# Substitutions in a minibinder against a DUF86 domain-containing protein

The target was a DUF86 domain-containing protein from the DPANN group.

Target sequence: MKRIDDKITQIHGFISQLKDIVPSEIEEYRSSIEKRAACERYVEKIVEAAVDLAFMAIKAKRFEIPEDDADAFNILSNHNFINEGLAKRLKAAKGMRNLIVHEYGRIDDDKVFHSITQELEKDVDEFLKEVKKST

Starting binder: SNSEEDEEKKRELREEVRELMDILAGDPEAKSDFIKLMKKIKEVSYEEAEKAVEKFLDKYKELLSQ

Backbone model:
């Protein structure tokens, strides 16, 4: 309980910091290596913490052990803890985080900016609400 | 040997290791190793499972001390 609440608080903090860092305009994001690197780091932190939270929820609910990190979201969806749409969007966020970490120089900066400004906070906030409601 | 006793001990060991799921914060390698460990406990003798668990706990002792 306290560990889940602490993780949720941590994720809110990372989202808040990302919102403070991310430029309002895509041209500023494109032109600033420093802004891109900082934003990418917080995407990493947010997605990793969301996977941690999924593991915590699986433990709390005594669901089956995932086959890998992304499978954690599938397990939650299969048990109706989150809906399929949210599970797909969280898995997509995990995929983007993997590209950032493992595919240096091959990430599409415009796609990262779009995810940060249009998708990530909303999807993660929906997930946090589901975890808080169910634990 | 007593395979029924071994299976019960492995089940108990697996439950103890499962309790670590919420502590694996921020460490993708620890999560991956945890998944592999949980599979291994089911597939090997109790003695081998106990050694694998000890190795895992030692590898991640700083993470687990939080």
């Amino acid at each position: 309980m306290k560990r889940i609440d602490d993780k949720i608080t941590q994720i809110h903090g990372f989202i808040s910091q990302l919102k403070d860092i991310v430029p309002s305009e895509i041209e500023e994001y494109r032109s600033s290596i420093e802004k891109r690197a900082a934003c990418e780091r917080y995407v990493e932190k947010i997605v990793e913490a969301a996977v941690d939270l999924a593991f915590m929820a699986i433990k709390a609910k005594r669901f089956e052990i995932p086959e890998d990190d992304a499978d954690a979201f599938n397990i939650l969806s299969n048990h109706n803890f989150i809906n399929e749409g949210l599970a797909k969007r969280l898995k997509a966020a995990k995929g983007m985080r993997n590209l950032i970490v493992h595919e240096y120089g091959r990430i599409d900066d415009d796609k990262v900016f779009h995810s940060i400004t249009q998708e990530l906070e909303k999807d993660v906030d929906e997930f946090l609400k589901e975890v808080k409601k169910s634990t | 040997s007593n395979s029924e006793e071994d299976e019960e001990k492995k089940r108990e060991l697996r439950e103890e290791v499962r309790e670590l799921m919420d502590i694996l914060a921020g460490d993708p390698e620890a999560k991956s190793d945890f998944i592999k460990l949980m599979k291994k406990i089911k597939e090997v003798s109790y003695e081998e499972a106990e050694k694998a668990v000890e190795k895992f706990l030692d590898k991640y002792k700083e993470l687990l001390s939080q």

All structures and outcomes below reflect how a prediction model saw the interface, and none was measured in a laboratory.

## R18Y

Binder Arg18, in helix 1, hydrogen-bonded to the backbone of target Ile58 and Phe63 and lay against Arg62 and Ile65. With tyrosine there, predicted binding was stronger, and the variant became the running best. Tyr18 kept these contacts and added packing against target Lys59, although binder Lys31 lost its salt bridge to target Asp52. The gain probably came from removing a positive charge beside target Arg62 while preserving the hydrogen bonding.

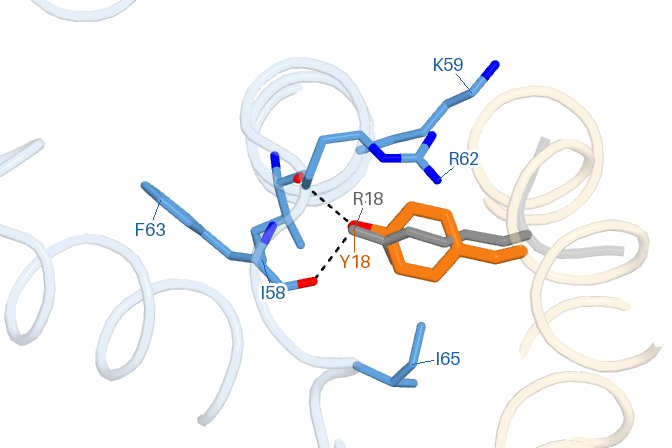
R18Y is shown with the old side chain in gray, the new one in orange, and target Ile58, Lys59, Arg62, Phe63 and Ile65 in blue. Here and below, any dashes link polar atoms that lie close in one sampled model; the description keeps to bonds found in a majority of the models.

## I35L

Leucine replaced binder Ile35, a helix 2 residue resting on target Phe55. The calculation showed no real preference, and the running best stood. Leu35 only grazed target Phe55 and the loop from Ile65 to Asp68, suggesting that a close fit was not essential here.

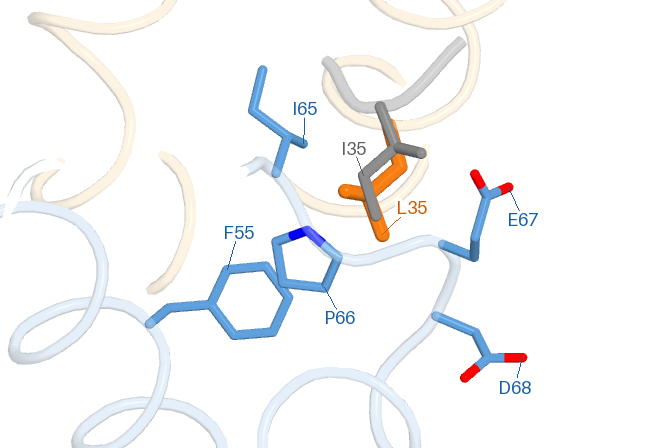
I35L is shown with target Phe55 and the Ile65 to Asp68 loop.

## I35R

The same binder isoleucine, against target Phe55, was changed to arginine. This variant was far less likely to bind, by the model, and was dropped. It could not be placed on the target with confidence, so its contacts were unknown. A long, charged side chain may have been hard to accommodate beside the aromatic ring, despite the acidic target residues nearby.

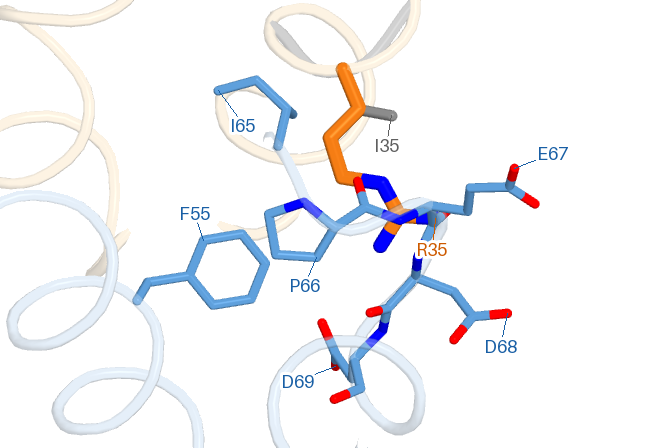
I35R is laid onto the earlier design's pose, beside target Phe55 and Ile65 to Asp69.

## K31R

Arginine was substituted for binder Lys31 in helix 2, which in the running best touched target Phe55 and formed a salt bridge with Asp69. The variant was predicted to bind more tightly and became the running best, carrying R18Y with it. Arg31 retained those contacts, added a salt bridge to target Glu48 and packed against Val51, though it approached the positive Lys94. Elsewhere, the backbone of binder Gly26 hydrogen-bonded to target Asp52, and binder Ile35 reached target Asp68. Arginine's broad guanidinium group probably linked the acidic residues more effectively than lysine could.

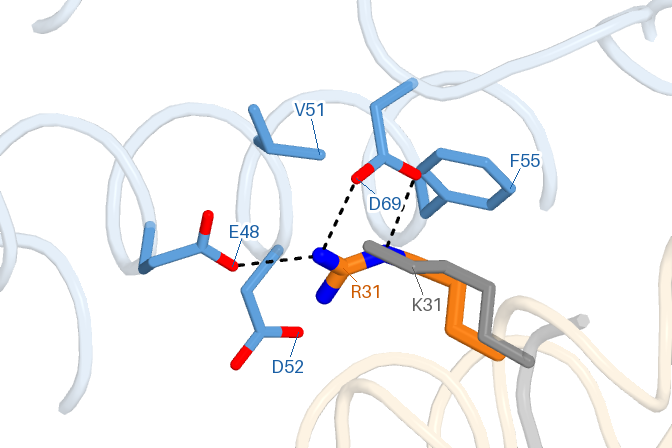
K31R is shown among target Glu48, Val51, Asp52, Phe55 and Asp69.

## R31I

Binder Arg31, which paired with target Glu48 and Asp69 and lay against Val51 and Phe55, was changed to isoleucine. Predicted binding was much weaker, so arginine stayed. Ile31 touched only target Phe55, and binder Gly26 lost its hydrogen bond to target Asp52. Hydrophobic contact alone apparently could not replace the salt bridges.

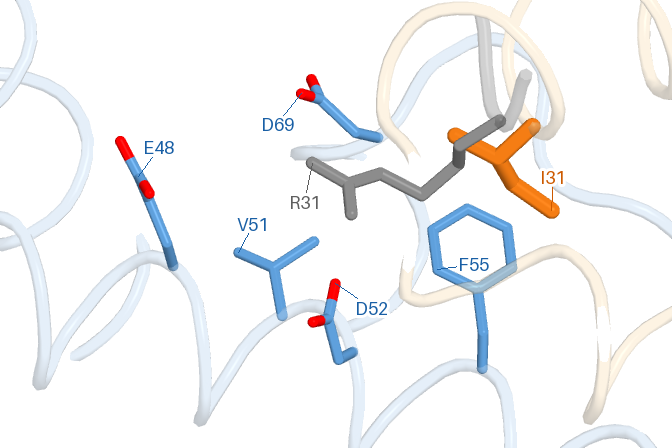
R31I is shown with target Glu48, Val51, Asp52, Phe55 and Asp69.

## R31V

Valine was also tried in place of binder Arg31, the link between target Glu48 and Asp69. The calculation strongly disfavored it, and the running best was unchanged. Val31 likewise contacted only target Phe55, while binder Ala25 gained contact with target Asp52. Both branched residues seemed to lack the reach and charge suited to this position.

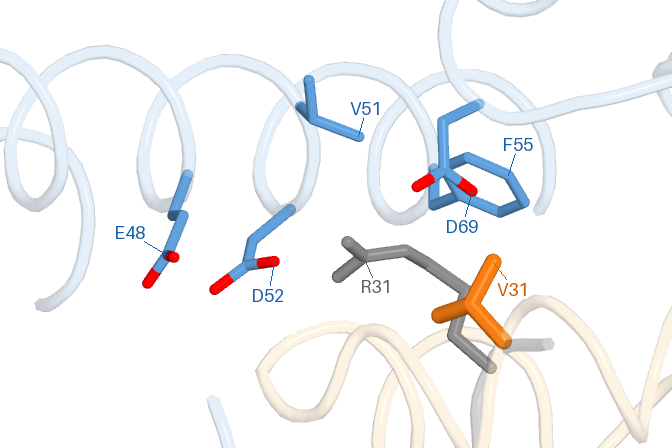
R31V is shown with target Glu48, Val51, Asp52, Phe55 and Asp69.

## I35L alongside Arg31

Leucine again replaced binder Ile35, which now touched target Phe55, Glu67 and Asp68. Predicted binding was about the same, and isoleucine was retained. Leu35 packed against target Phe55, Pro66 and Asp68, and binder Arg31 added packing against target Asp69. Trading one loop contact for another appeared to be an even exchange.

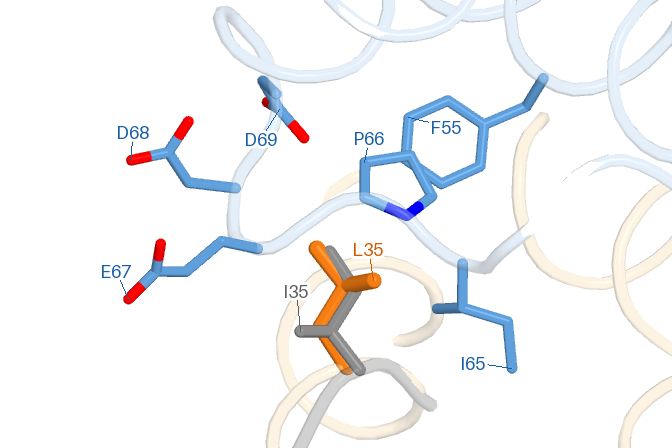
I35L is shown beside target Phe55 and Ile65 to Asp69.

## L24I

Binder Leu24, in helix 1, had no consistent target contact and was changed to isoleucine. By the model, the variant was about as likely to bind as the running best, which was kept. Ile24 also stayed clear of the target, probably explaining the tolerance, although binder Arg31 gained packing against target Asp69.

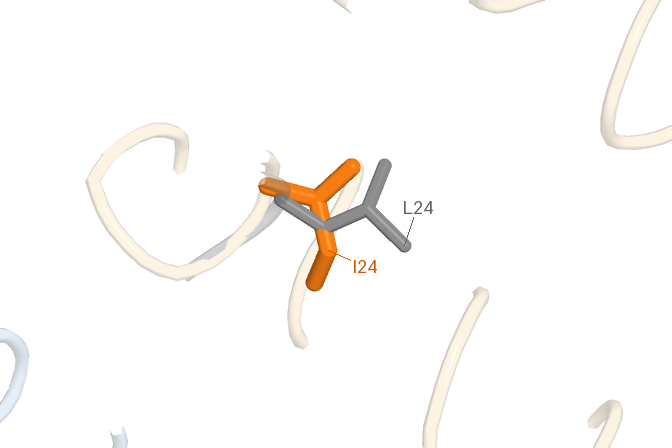
L24I is shown with no target residue close enough to draw.

## I23P

Proline replaced binder Ile23, a helix 1 residue that only brushed target Arg3. The variant was predicted to bind far more weakly and was discarded. Pro23 made the same marginal contact, but its neighbors suffered: binder Glu19 lost its backbone hydrogen bond to target Lys59, and binder Met21 and Asp22 lost packing against target Ile58 and Met56, respectively. Proline cannot donate a helical hydrogen bond and probably distorted this stretch.

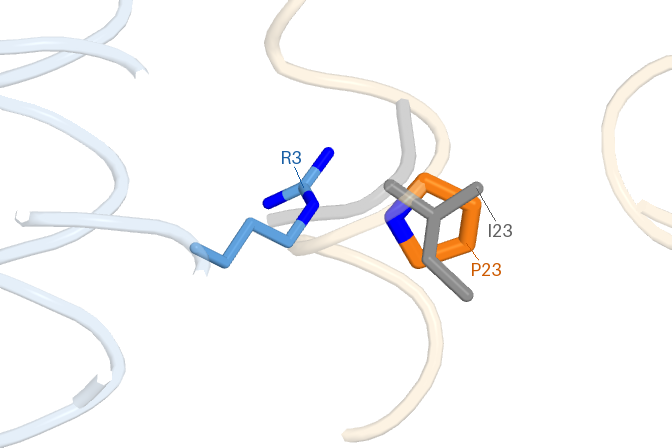
I23P is shown near target Arg3.

## E7L

Binder Glu7, early in helix 1 and without a steady target partner, became leucine. The calculation was essentially indifferent, and the substitution was not kept. Leu7 found no partner either. Binder Asp22 gained a salt bridge to target Arg3 and binder Gly26 lost its hydrogen bond to target Asp52, shifts with no evident link to this distant position.

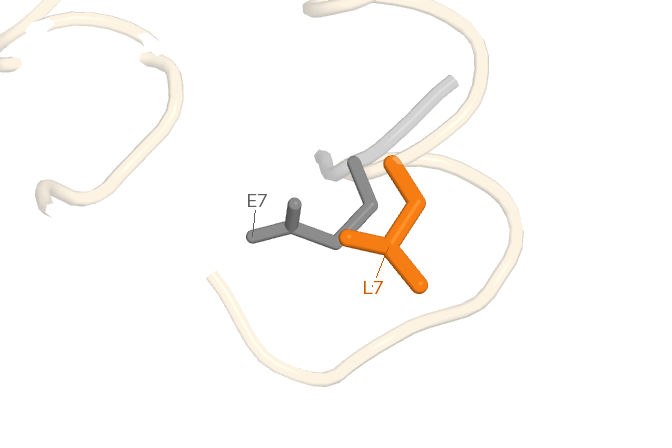
E7L is shown with no target residue within drawing range.

## E43K

Lysine reversed the charge of binder Glu43, in helix 2, which made no lasting target contact. Predicted binding hardly changed, leaving the running best in place. Lys43 also remained off the interface, presumably too far away for its charge to matter.

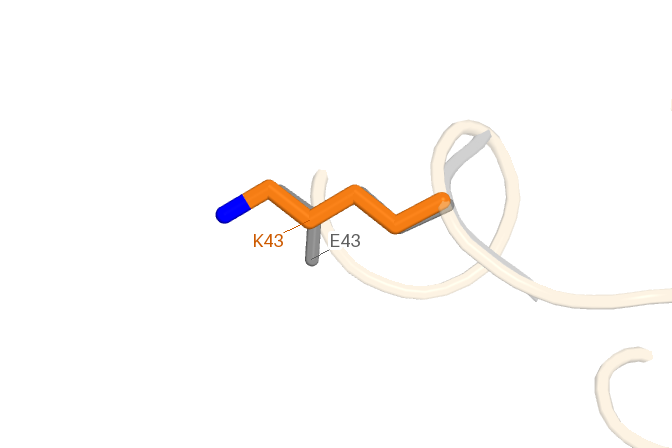
E43K is shown without target residues, as none lay close enough.

## S45T

Binder Ser45, a loop residue with no regular target contact, was changed to threonine. The variant was neither favored nor disfavored by the calculation and was not carried forward. Thr45 did not engage the target, so its extra methyl group probably mattered little. Binder Arg31 again picked up packing against target Asp69.

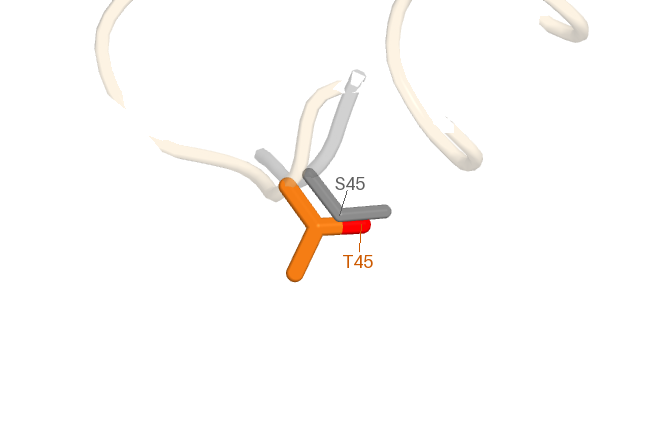
S45T is shown with no target residue near enough to include.

## A25I

Isoleucine replaced binder Ala25, which sat in helix 1 against target Phe55. By the model, binding became much less likely, and alanine stayed. Ile25 touched target Phe55 and Met56, binder Arg31 gained a salt bridge to target Asp52, and binder Ile35 reached target Ile65. However, binder Met21 lost contact with target Phe55 and Ile58, and binder Glu19 lost its backbone hydrogen bond to target Lys59. The larger side chain probably wedged helix 1 away from its seat.

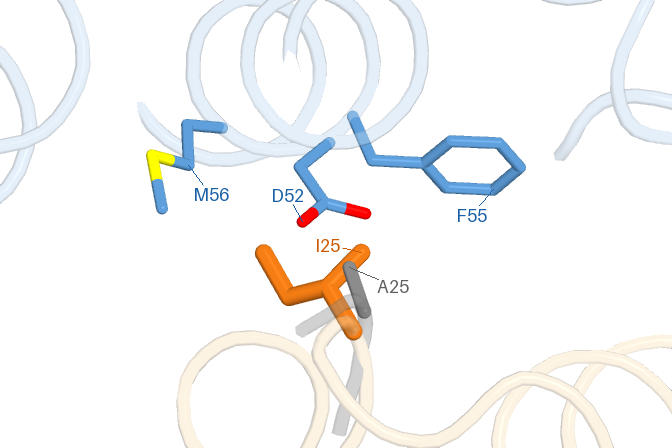
A25I is shown with target Asp52, Phe55 and Met56.

## I23W

Binder Ile23, in glancing contact with target Arg3, was changed to tryptophan. Predicted binding was weaker, and the running best stood. Trp23 packed against target Arg3, binder Ala25 shifted from target Phe55 to Asp52, and binder Arg31 paired with target Asp52 and moved away from Lys94. As with proline, the backbone hydrogen bond from binder Glu19 to target Lys59 disappeared. The bulky ring may have changed how helix 1 sat on the target.

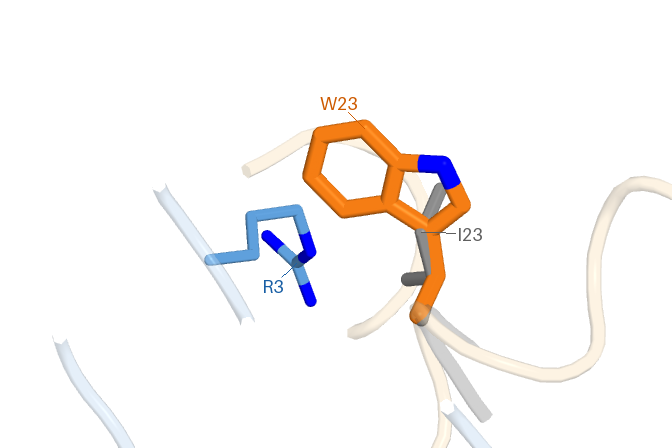
I23W is shown beside target Arg3.

## M21F

Phenylalanine replaced binder Met21, a helix 1 residue nestled among target Phe55, Ile58, Lys59 and Ile65. The variant was heavily disfavored by the calculation and was set aside. Phe21 kept only the contact with target Phe55. Binder Asp22 lost contact with target Met56, and target Asp52 lost its hydrogen bond with binder Gly26 while gaining a salt bridge with binder Arg31. The rigid ring probably could not follow a pocket that flexible methionine filled.

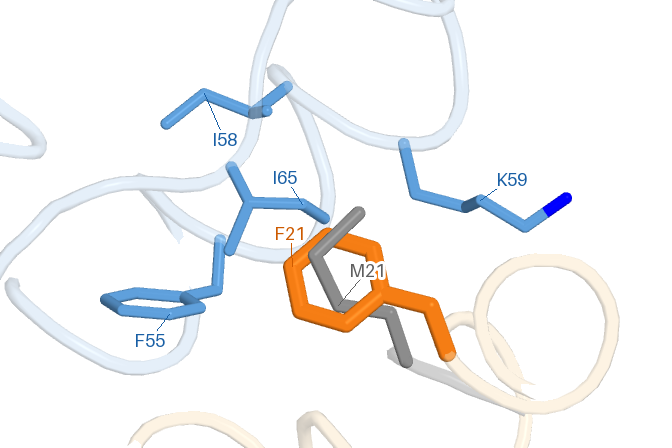
M21F is shown with target Phe55, Ile58, Lys59 and Ile65.

## G26N

Binder Gly26, in helix 1, hydrogen-bonded through its backbone to target Asp52 and was changed to asparagine. The variant was predicted to bind more weakly, so glycine was retained. Asn26 lost that bond and only skimmed target Arg3, Lys7, Asp52 and Met56, while binder Asp22 gained a salt bridge to target Arg3. The added side chain may have hindered the backbone's close approach.

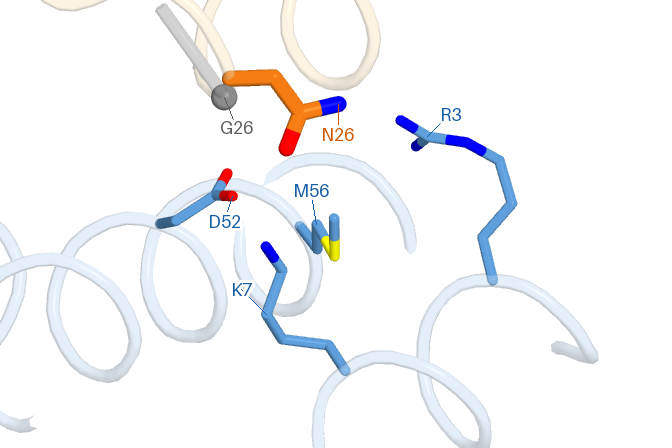
G26N is shown with target Arg3, Lys7, Asp52 and Met56.

## S1G

Glycine replaced binder Ser1, in the N-terminal loop, which had no stable target contact. Predicted binding stayed about level, and the substitution was not adopted. Gly1 also lay away from the target, the likely reason it made little difference.

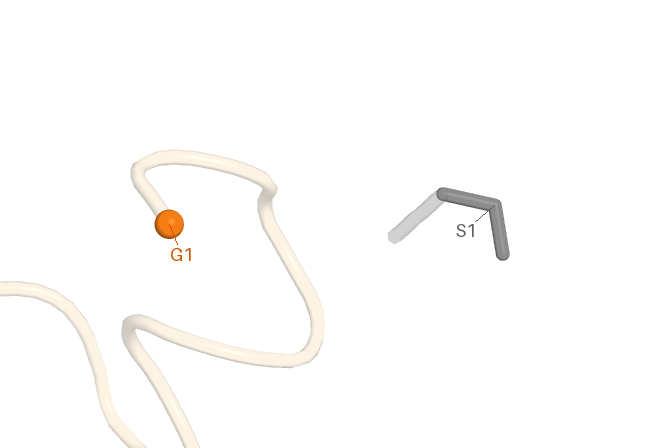
S1G is shown with the old binder laid onto the new pose and no target residue close enough to draw.

## R18Y and K31R together

The best design overall carried R18Y and K31R. The calculation favored it greatly over the starting binder, and its interface was predicted with confidence.

Final binder: SNSEEDEEKKRELREEVYELMDILAGDPEARSDFIKLMKKIKEVSYEEAEKAVEKFLDKYKELLSQ

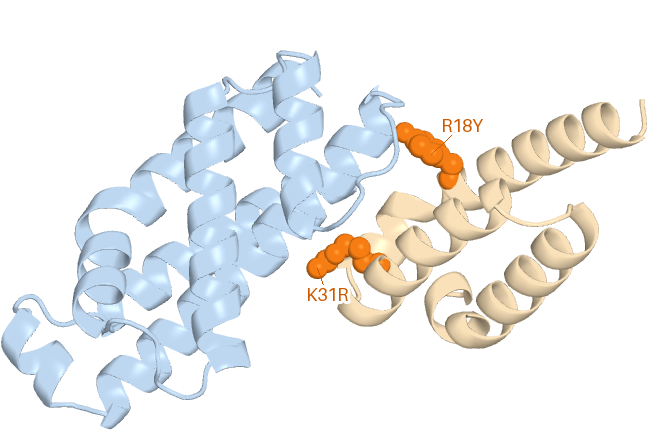
The final complex is shown with the target in pale blue, the binder in pale orange, and the side chains that differ from the start as orange spheres.

## What the predictions favored

The modelled interface centered on a hydrophobic patch formed by target Phe55, Ile58 and Ile65. Against it, the predictions favored flexible methionine at binder position 21, small alanine at 25, and either isoleucine or leucine at 35. Binder Phe34 and Met38 also covered target Ile65 but were never varied.

Around the patch, the preferred side chains suited the local charge. Binder position 18 did better with neutral, hydrogen-bonding tyrosine beside target Lys59 and Arg62, and position 31 did best with arginine spanning target Glu48 and Asp69. Glycine at 26 suited the close approach to target Asp52. Salt bridges from binder Glu19 to target Lys59 and Arg62, binder Asp22 to target Lys59, and binder Lys39 to target Glu67 completed the interface, though their importance was untested.

The predictions argued against added bulk at binder positions 21, 25 and 26, proline or tryptophan at 23, short hydrophobic residues at 31, and arginine at 35. Substitutions away from the interface made little difference. Above all, the calculation favored keeping helix 1 closely seated on the hydrophobic patch, with Tyr18 at its basic edge and Arg31, from helix 2, at its acidic edge.